The target was a bacterial TIGR00725 family protein.

Target sequence: MSESSDINKKTSASSACPVAERSGASFAVKSLDSLKIIAVLGGRECDSETYQNAYKVGKEIASRGGILICGGRTGVMEAACKGAVEEGGLTIGILPGNDISNANPYVKIPVPTGIGIARNSIIVRTCSAAIAISGKYGTLSEIAYCFQVGKPVCSLGSWKIDGLKQVSTPEEAVEFAFNLAKYATKVQRNNENL

Starting nanobody, numbered sequentially along the chain: QLQLQESGPGLVKPSETLSLTCTVSGGSSKSSDIIEGWIRQPPGKGLEWIGHIINGENPYYNPSLENRVTISVDTSKNQFSLKLSSVTAADTAVYYCARADYTYTSDSDEEIDYRGQGTLVTVSS

Structure prediction before any mutation:
């Protein structure tokens, strides 16, 4: 029985007892500052090993209480969303088109934008850290944007670029992302104009 | 179907500016989004991303090169270009221009990738 979770409590007969209802604690929303939102960057086409790696990354993000954000489409994005959802996690899909019909089936929160590839800026600015998995030029543009705005990003079988952390396993990728998401959030608040 | 062709000097002296142009030919684009950029392969090494520009707007560069590189687009000539200043022997490579076209519909996304044949640029005195 939490006084703060029942914002509609009425003091009709007793001021000390809120109306019995489903506890808000089971669905409490964390503050944006405490959330670890991890971006998965990757393309619509992937082979079976890339799919399994993306799936495991999604699962590991969710098992650590992170929220997955991605472009919401197929391939790597779908595999990662599936892994996260099957582990009970939340998935956000920032979609290129005007409606949600193109979201993969494992996107729990579809966000239509209508701005095409420019939506990659929303993905990157929203996340705390990013994991690039395989991918082609679309994925490269997301990595490049991470560099431009100072978001931590690692590569799991993706592009090899000086300054881009290379990892070998899904577990290493997620470990990197969560470790640097913590530091990047603190640094970004203290050096907002860098 | 689009074709990309690099052009520019194959030999550049140290400390000078490497300048290449990519000419896009072979049709009109119907894509919603276009990424145009440059990659290179130094002798005996893997591909290295130089930079790109999205929809002819803001450019994005490899952090290791960003102080020396400029990418620009001339839509009236269907061209985009690379300038890399203060070159050294380490900039000797095969340079490729590249383009990715995206089409978004209610039913599908499509990405079509194009790459030029590459042009060797040697930095030598």
């Amino acid at each position: 029985m939490s006084e703060s979770s029942d914002i509609n409590k009425k003091t009709s007969a007793s001021s000390a007892c809120p109306v019995a209802e489903r506890s808000g604690a089971s669905f409490a929303v964390k503050s944006l500052d405490s959330l670890k939102i991890i971006a998965v960057l990757g393309g619509r086409e992937c082979d079976s090993e890339t799919y399994q790696n993306a799936y495991k990354v999604g699962k590991e993000i969710a098992s650590r209480g992170g929220i997955l954000i991605c472009g919401g489409r197929t391939g790597v994005m779908e595999a990662a969303c599936k892994g996260a959802v099957e582990e009970g996690g939340l998935t956000i899909g920032i979609l290129p088109g005007n409606d949600i019909s193109n979201a993969n089936p494992y996107v729990k929160i579809p966000v239509p934008t209508g701005i095409g590839i420019a939506r990659n800026s929303i993905i990157v600015r929203t996340c705390s850290a990013a994991i690039a998995i395989s991918g082609k030029y679309g994925t490269l543009s997301e990595i490049a944007y991470c560099f431009q705005v100072g978001k931590p990003v690692c590569s799991l079988g993706s592009w090899k670029i000086d300054g881009l952390k290379q990892v070998s396993t899904p577990e290493e990728a997620v470990e990197f992302a969560f470790n640097l998401a913590k530091y990047a959030t603190k640094v970004q608040r203290n050096n907002e104009n860098l | 179907q689009l074709q990309l062709q690099e052009s520019g000097p194959g030999l550049v002296k140290p400390s000078e500016t490497l300048s290449l142009t990519c000419t896009v030919s072979g049709g009109s684009s119907k894509s919603s989004d276009i990424i145009e950029g440059w990659i290179r392969q130094p002798p005996g090494k893997g591909l290295e991303w130089i930079g790109h520009i999205i929809n002819g707007e803001n450019p994005y560069y490899n952090p290791s090169l960003e102080n020396r590189v400029t990418i620009s687009v001339d839509t009236s000539k269907n061209q985009f270009s690379l300038k890399l200043s203060s070159v050294t022997a380490a900039d000797t490579a095969v340079y490729y221009c590249a383009r990715a076209d995206y089409t978004y519909t209610s039913d599908s996304d499509e990405e079509i990738d194009y790459r030029g044949q590459g042009t060797l640029v040697t930095v030598s005195s």

All structures and binding effects described here were predicted by computation, and none was measured.

The first candidate made the binder substitution Tyr104→Asn in CDR3, where the tyrosine lay against target Pro96 and Gly116 and hydrogen-bonded to the Ile117 backbone. As modelled, it plausibly bound about as well as the starting design, which remained the baseline. Asparagine only grazed Pro96 and Gly116, suggesting that the ring was dispensable.

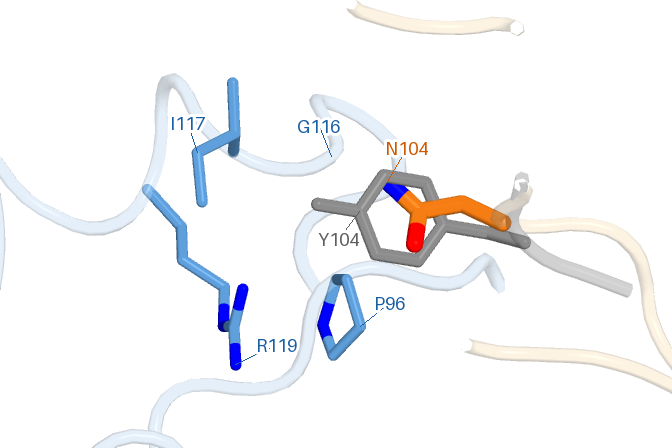
Tyr104→Asn, with the old side chain gray, the new one orange, and target Pro96, Gly116, Ile117 and Arg119 blue. In every panel, a dashed line is a polar contact in that particular model; the description keeps to bonds found in a majority of the models.

Asp107→Thr changed a CDR3 residue with no lasting target contact. It was predicted to be roughly binding-neutral and was not kept. Threonine found no partner either, which probably explained the result.

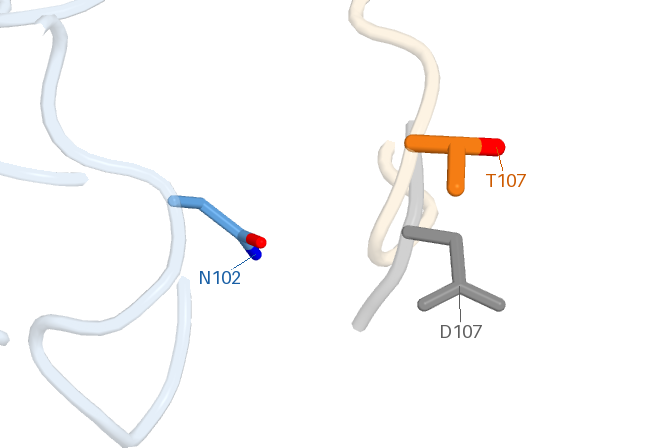
Asp107→Thr, with target Asn102.

His52→Phe + Asp113→Gln altered a CDR2 residue resting on target Ser141 and a CDR3 residue resting on target Tyr137. The predicted change in binding was an increase, and this became the baseline. Phe52 spanned the target's helical Leu140, Ser141 and Ala144, while Gln113 met Lys136 and Tyr137 and hydrogen-bonded to the latter's backbone. A nonpolar ring likely suited the leucine and alanine, though either substitution could have contributed.

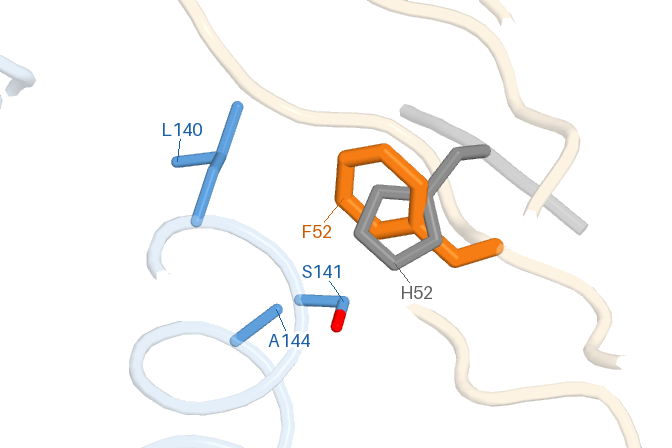
His52→Phe, with target Leu140, Ser141 and Ala144.

Phe52→Met + Tyr104→Val replaced that ring and the tyrosine touching target Pro96 and Ile117. With both made, recognition of the target was expected to deteriorate sharply. Met52 no longer reached target Ala144, and Val104 kept Pro96 but lost the hydrogen bond to Ile117. Since asparagine had been tolerated at 104, losing the phenylalanine was the likelier cause.

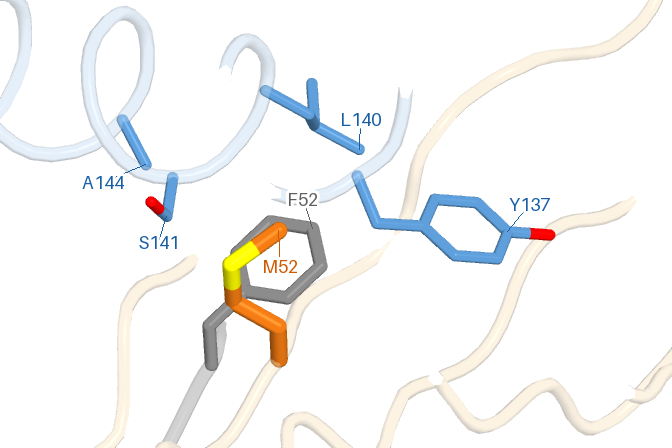
Phe52→Met, with target Tyr137, Leu140, Ser141 and Ala144.

Thr105→Val + Ser108→Arg changed CDR3 beside target Arg73, which the threonine's backbone hydrogen-bonded and the serine brushed. The prediction was that this candidate might well bind far less tightly than the baseline. Val105 had no stable contact, and Arg108 merely skimmed Arg73. The lost bond, or a positive charge beside another arginine, could have been responsible.

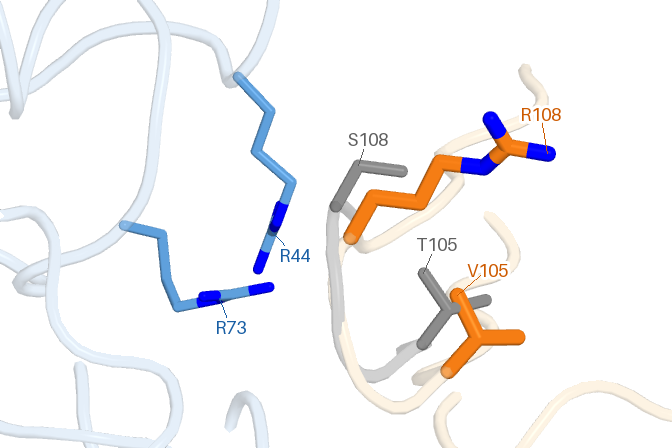
Thr105→Val + Ser108→Arg, with target Arg44 and Arg73.

Asp107→Ser returned to the CDR3 aspartate that lacked a steady partner. Against the baseline, predicted binding was about a tie, and aspartate stayed. Serine made only glancing contact with target Arg73 and Thr74, again suggesting a peripheral position.

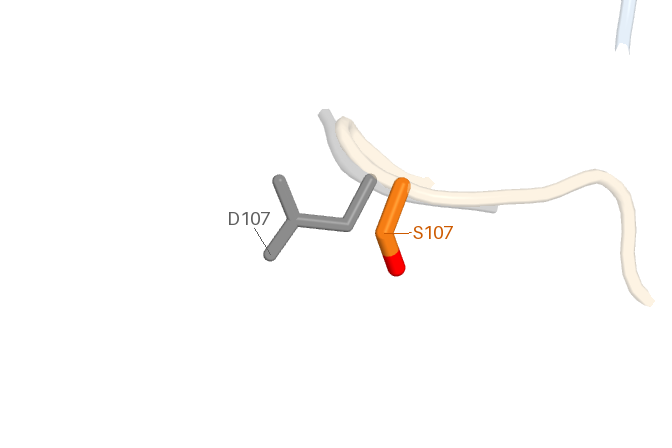
Asp107→Ser, with no target residue close enough to be drawn.

Ile54→Glu replaced a CDR2 side chain lying against target Ala118. With it in place, the modelled binder plausibly bound better, and it became the baseline. Glu54 leaned on target Ile117 instead, and binder Asp109 gained a salt bridge to target Arg44, although CDR3 lost hydrogen bonds to the Ile117 and Gly138 backbones. Extra negative charge may have suited this arginine-bearing site, but Glu54 formed no salt bridge itself, so the reason remained uncertain.

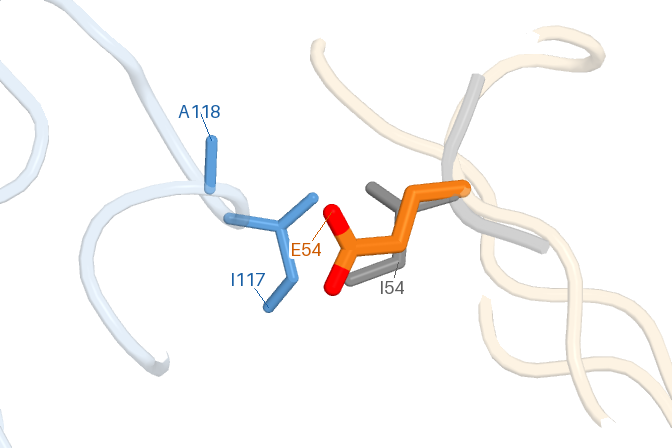
Ile54→Glu, with target Ile117 and Ala118.

Ile35→Val + Gln113→Asp shortened a CDR1 residue touching target Ile117 and Ser141, and restored aspartate where glutamine engaged target Lys136, Tyr137 and Gly138. The pair was a predicted gain for binding and became the baseline. Val35 kept only Ile117, Asp113 preserved the glutamine's contacts, and binder Glu111 regained a hydrogen bond to the Gly138 backbone. An easier fit at 35 or an acid near the lysine might have helped, but neither was tested alone.

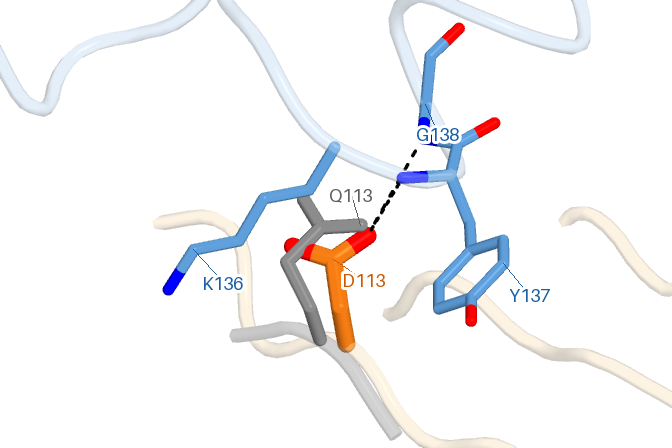
Gln113→Asp, with target Lys136, Tyr137 and Gly138.

Asp33→Arg + Tyr102→Trp enlarged CDR1 and CDR3 residues that both rested on target Ile117; the aspartate also hydrogen-bonded to its backbone and touched Gly116. The computed change in binding was a large decrease. Arg33 lay against Ile117 and Ala118 without that bond, while Trp102 stayed on Ile117. Charge reversal or crowding could have accounted for the drop.

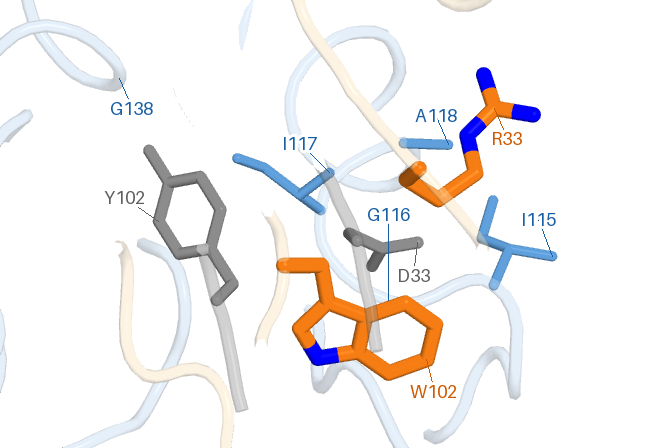
Asp33→Arg + Tyr102→Trp, with target Ile115, Gly116, Ile117, Ala118 and Gly138.

Phe52→His + Tyr102→Phe exchanged the ring covering target Leu140, Ser141 and Ala144 and the ring on target Ile117. Recognition was expected to become much poorer. His52 lost Ala144, whereas Phe102 kept Ile117 and added Gly138; binder framework Leu47 also let go of target Trp159 and Asp162. The smaller, more polar histidine probably covered the helix less well, although its effect was not isolated.

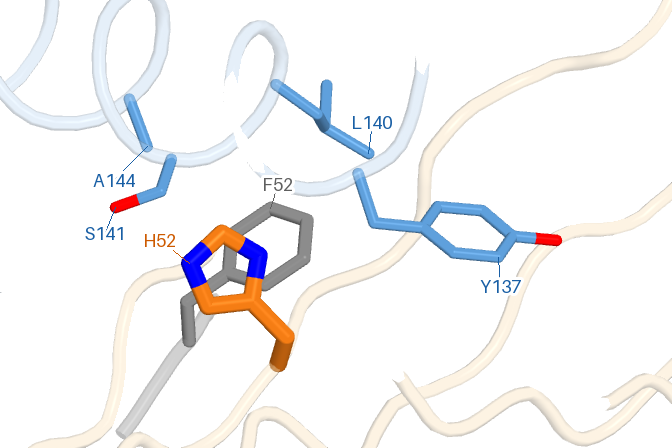
Phe52→His, with target Tyr137, Leu140, Ser141 and Ala144.

Tyr60→Asp + Ser106→Tyr changed a CDR2 tyrosine stretched across target Ser141, Ala144, Tyr145 and Gln148, and a CDR3 serine grazing target Asn102. By prediction, this candidate might well bind far less tightly than the baseline. Asp60 retained only Tyr145 and lost the tyrosine's hydrogen bond to the Ser141 backbone, while Tyr106 made only faint contacts. A short, charged side chain seemed a poor replacement for a broad ring along the helix.

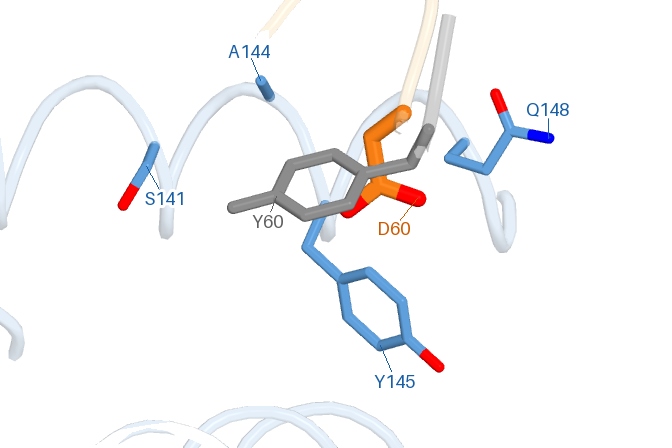
Tyr60→Asp, with target Ser141, Ala144, Tyr145 and Gln148.

Tyr60→Thr + Ala100→Leu altered the same tyrosine and a CDR3 alanine just within reach of target Tyr137 and Gly138. The predicted advantage lay heavily with the baseline. Thr60 held only Ala144 and Gln148, and binder Phe52 slipped off Ser141 and Ala144, although Leu100 settled against Tyr137. Reduced coverage of the helix was again a likely cause, with the leucine's bulk another possibility.

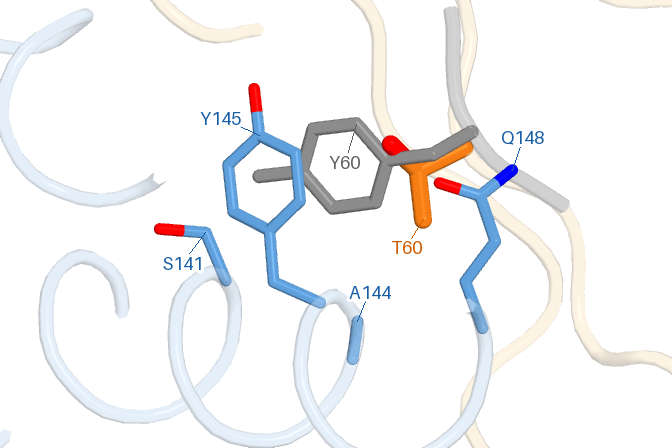
Tyr60→Thr, with target Ser141, Ala144, Tyr145 and Gln148.

Tyr102→Val removed the CDR3 ring lying on target Ile117. The modelled binder plausibly bound about the same, and the baseline stood. Val102 touched target Arg44 instead, and CDR3 traded some hydrogen bonds for others, suggesting that the loop could adjust to a smaller residue.

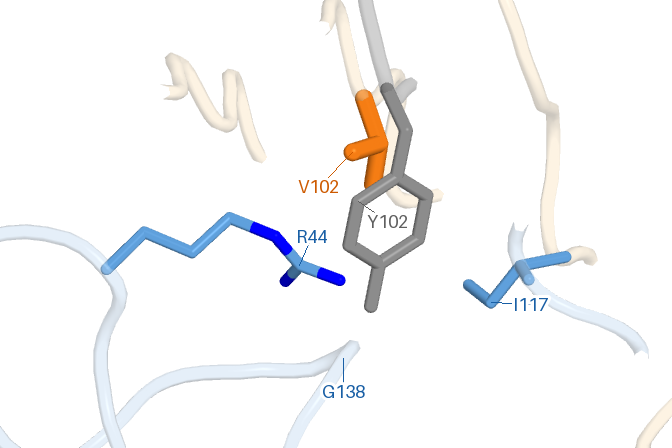
Tyr102→Val, with target Arg44, Ile117 and Gly138.

Asp33→Glu + Phe52→His lengthened the acid at target Gly116 and Ile117 and changed the ring over target Leu140, Ser141 and Ala144. Together they were a large predicted loss for binding. Glu33 preserved the aspartate's contacts, but His52 kept only Ser141, from which binder Tyr60 disengaged. That pattern pointed more toward position 52 than 33.

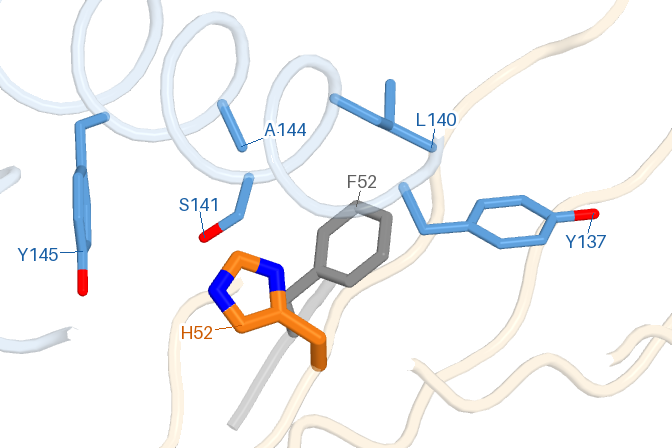
Phe52→His, with target Tyr137, Leu140, Ser141, Ala144 and Tyr145.

Tyr61→Ser changed a CDR2 residue whose backbone hydrogen-bonded to target Gln148. The computed change in binding was essentially none, and it was not carried forward. Serine only brushed Gln148, so neither the ring nor that bond appeared essential.

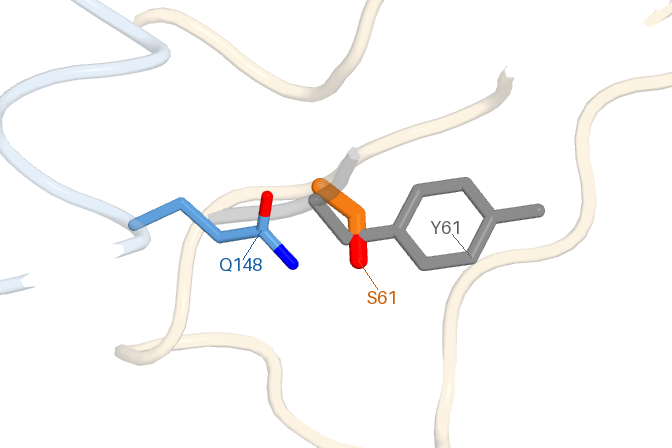
Tyr61→Ser, with target Gln148.

Phe52→His + Ser106→Glu replaced the ring on target Leu140, Ser141 and Ala144 and the serine near target Asn102. With both made, predicted recognition deteriorated greatly. His52 again held only Ser141, binder Tyr60 again lost that residue, and Glu106 sat close to the like-charged target Asp99. Repulsion may have added to the cost of uncovering the helix.

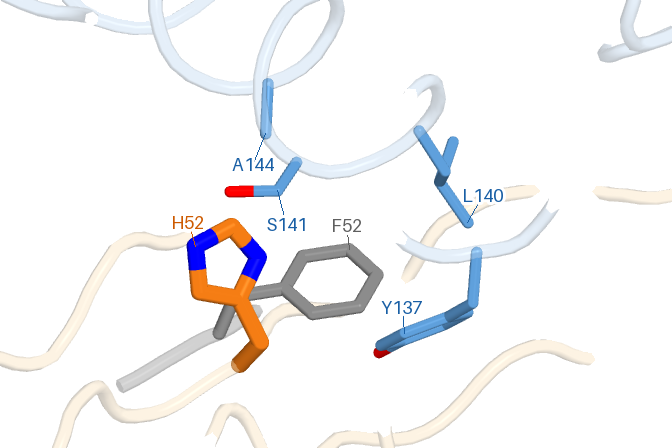
Phe52→His, with target Tyr137, Leu140, Ser141 and Ala144.

The best design was the eighth candidate, which carried Ile35→Val + His52→Phe + Ile54→Glu relative to the start, position 113 having returned to aspartate. It was predicted to bind far better than the starting nanobody, and its interface was modelled with confidence.

Final sequence: QLQLQESGPGLVKPSETLSLTCTVSGGSSKSSDIVEGWIRQPPGKGLEWIGFIENGENPYYNPSLENRVTISVDTSKNQFSLKLSSVTAADTAVYYCARADYTYTSDSDEEIDYRGQGTLVTVSS

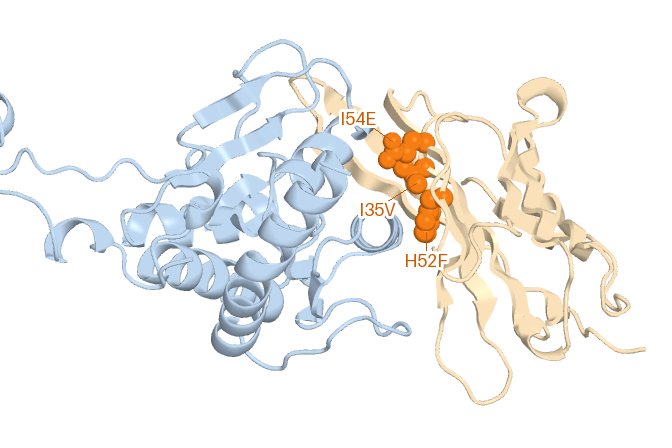
The final complex, with the target pale blue, the binder pale orange, and side chains that differ from the start as orange spheres.

Above all, the predictions favored aromatic coverage of the target helix from Leu140 to Gln148, supplied by binder Phe52 and Tyr60 alongside framework Trp49. Every candidate that replaced Phe52 or Tyr60 fared far worse, though each also carried a second substitution. Around target Ile117, the favored binder had glutamate at 54, the only substitution to improve predicted binding alone, together with a small nonpolar valine at 35 and a hydrogen-bonding aspartate at 33. Its CDR3 supplied acids: Asp109 for target Arg73 and Thr74, and Glu111 and Asp113 for the target backbone around Tyr137 and Gly138.

Binder positions 61, 102 and 104 tolerated smaller side chains, and 107 tolerated small uncharged ones. The predictions disfavored combinations that put arginine at binder 33 or 108, placed an acid beside target Asp99, or withdrew either CDR2 ring from the helix.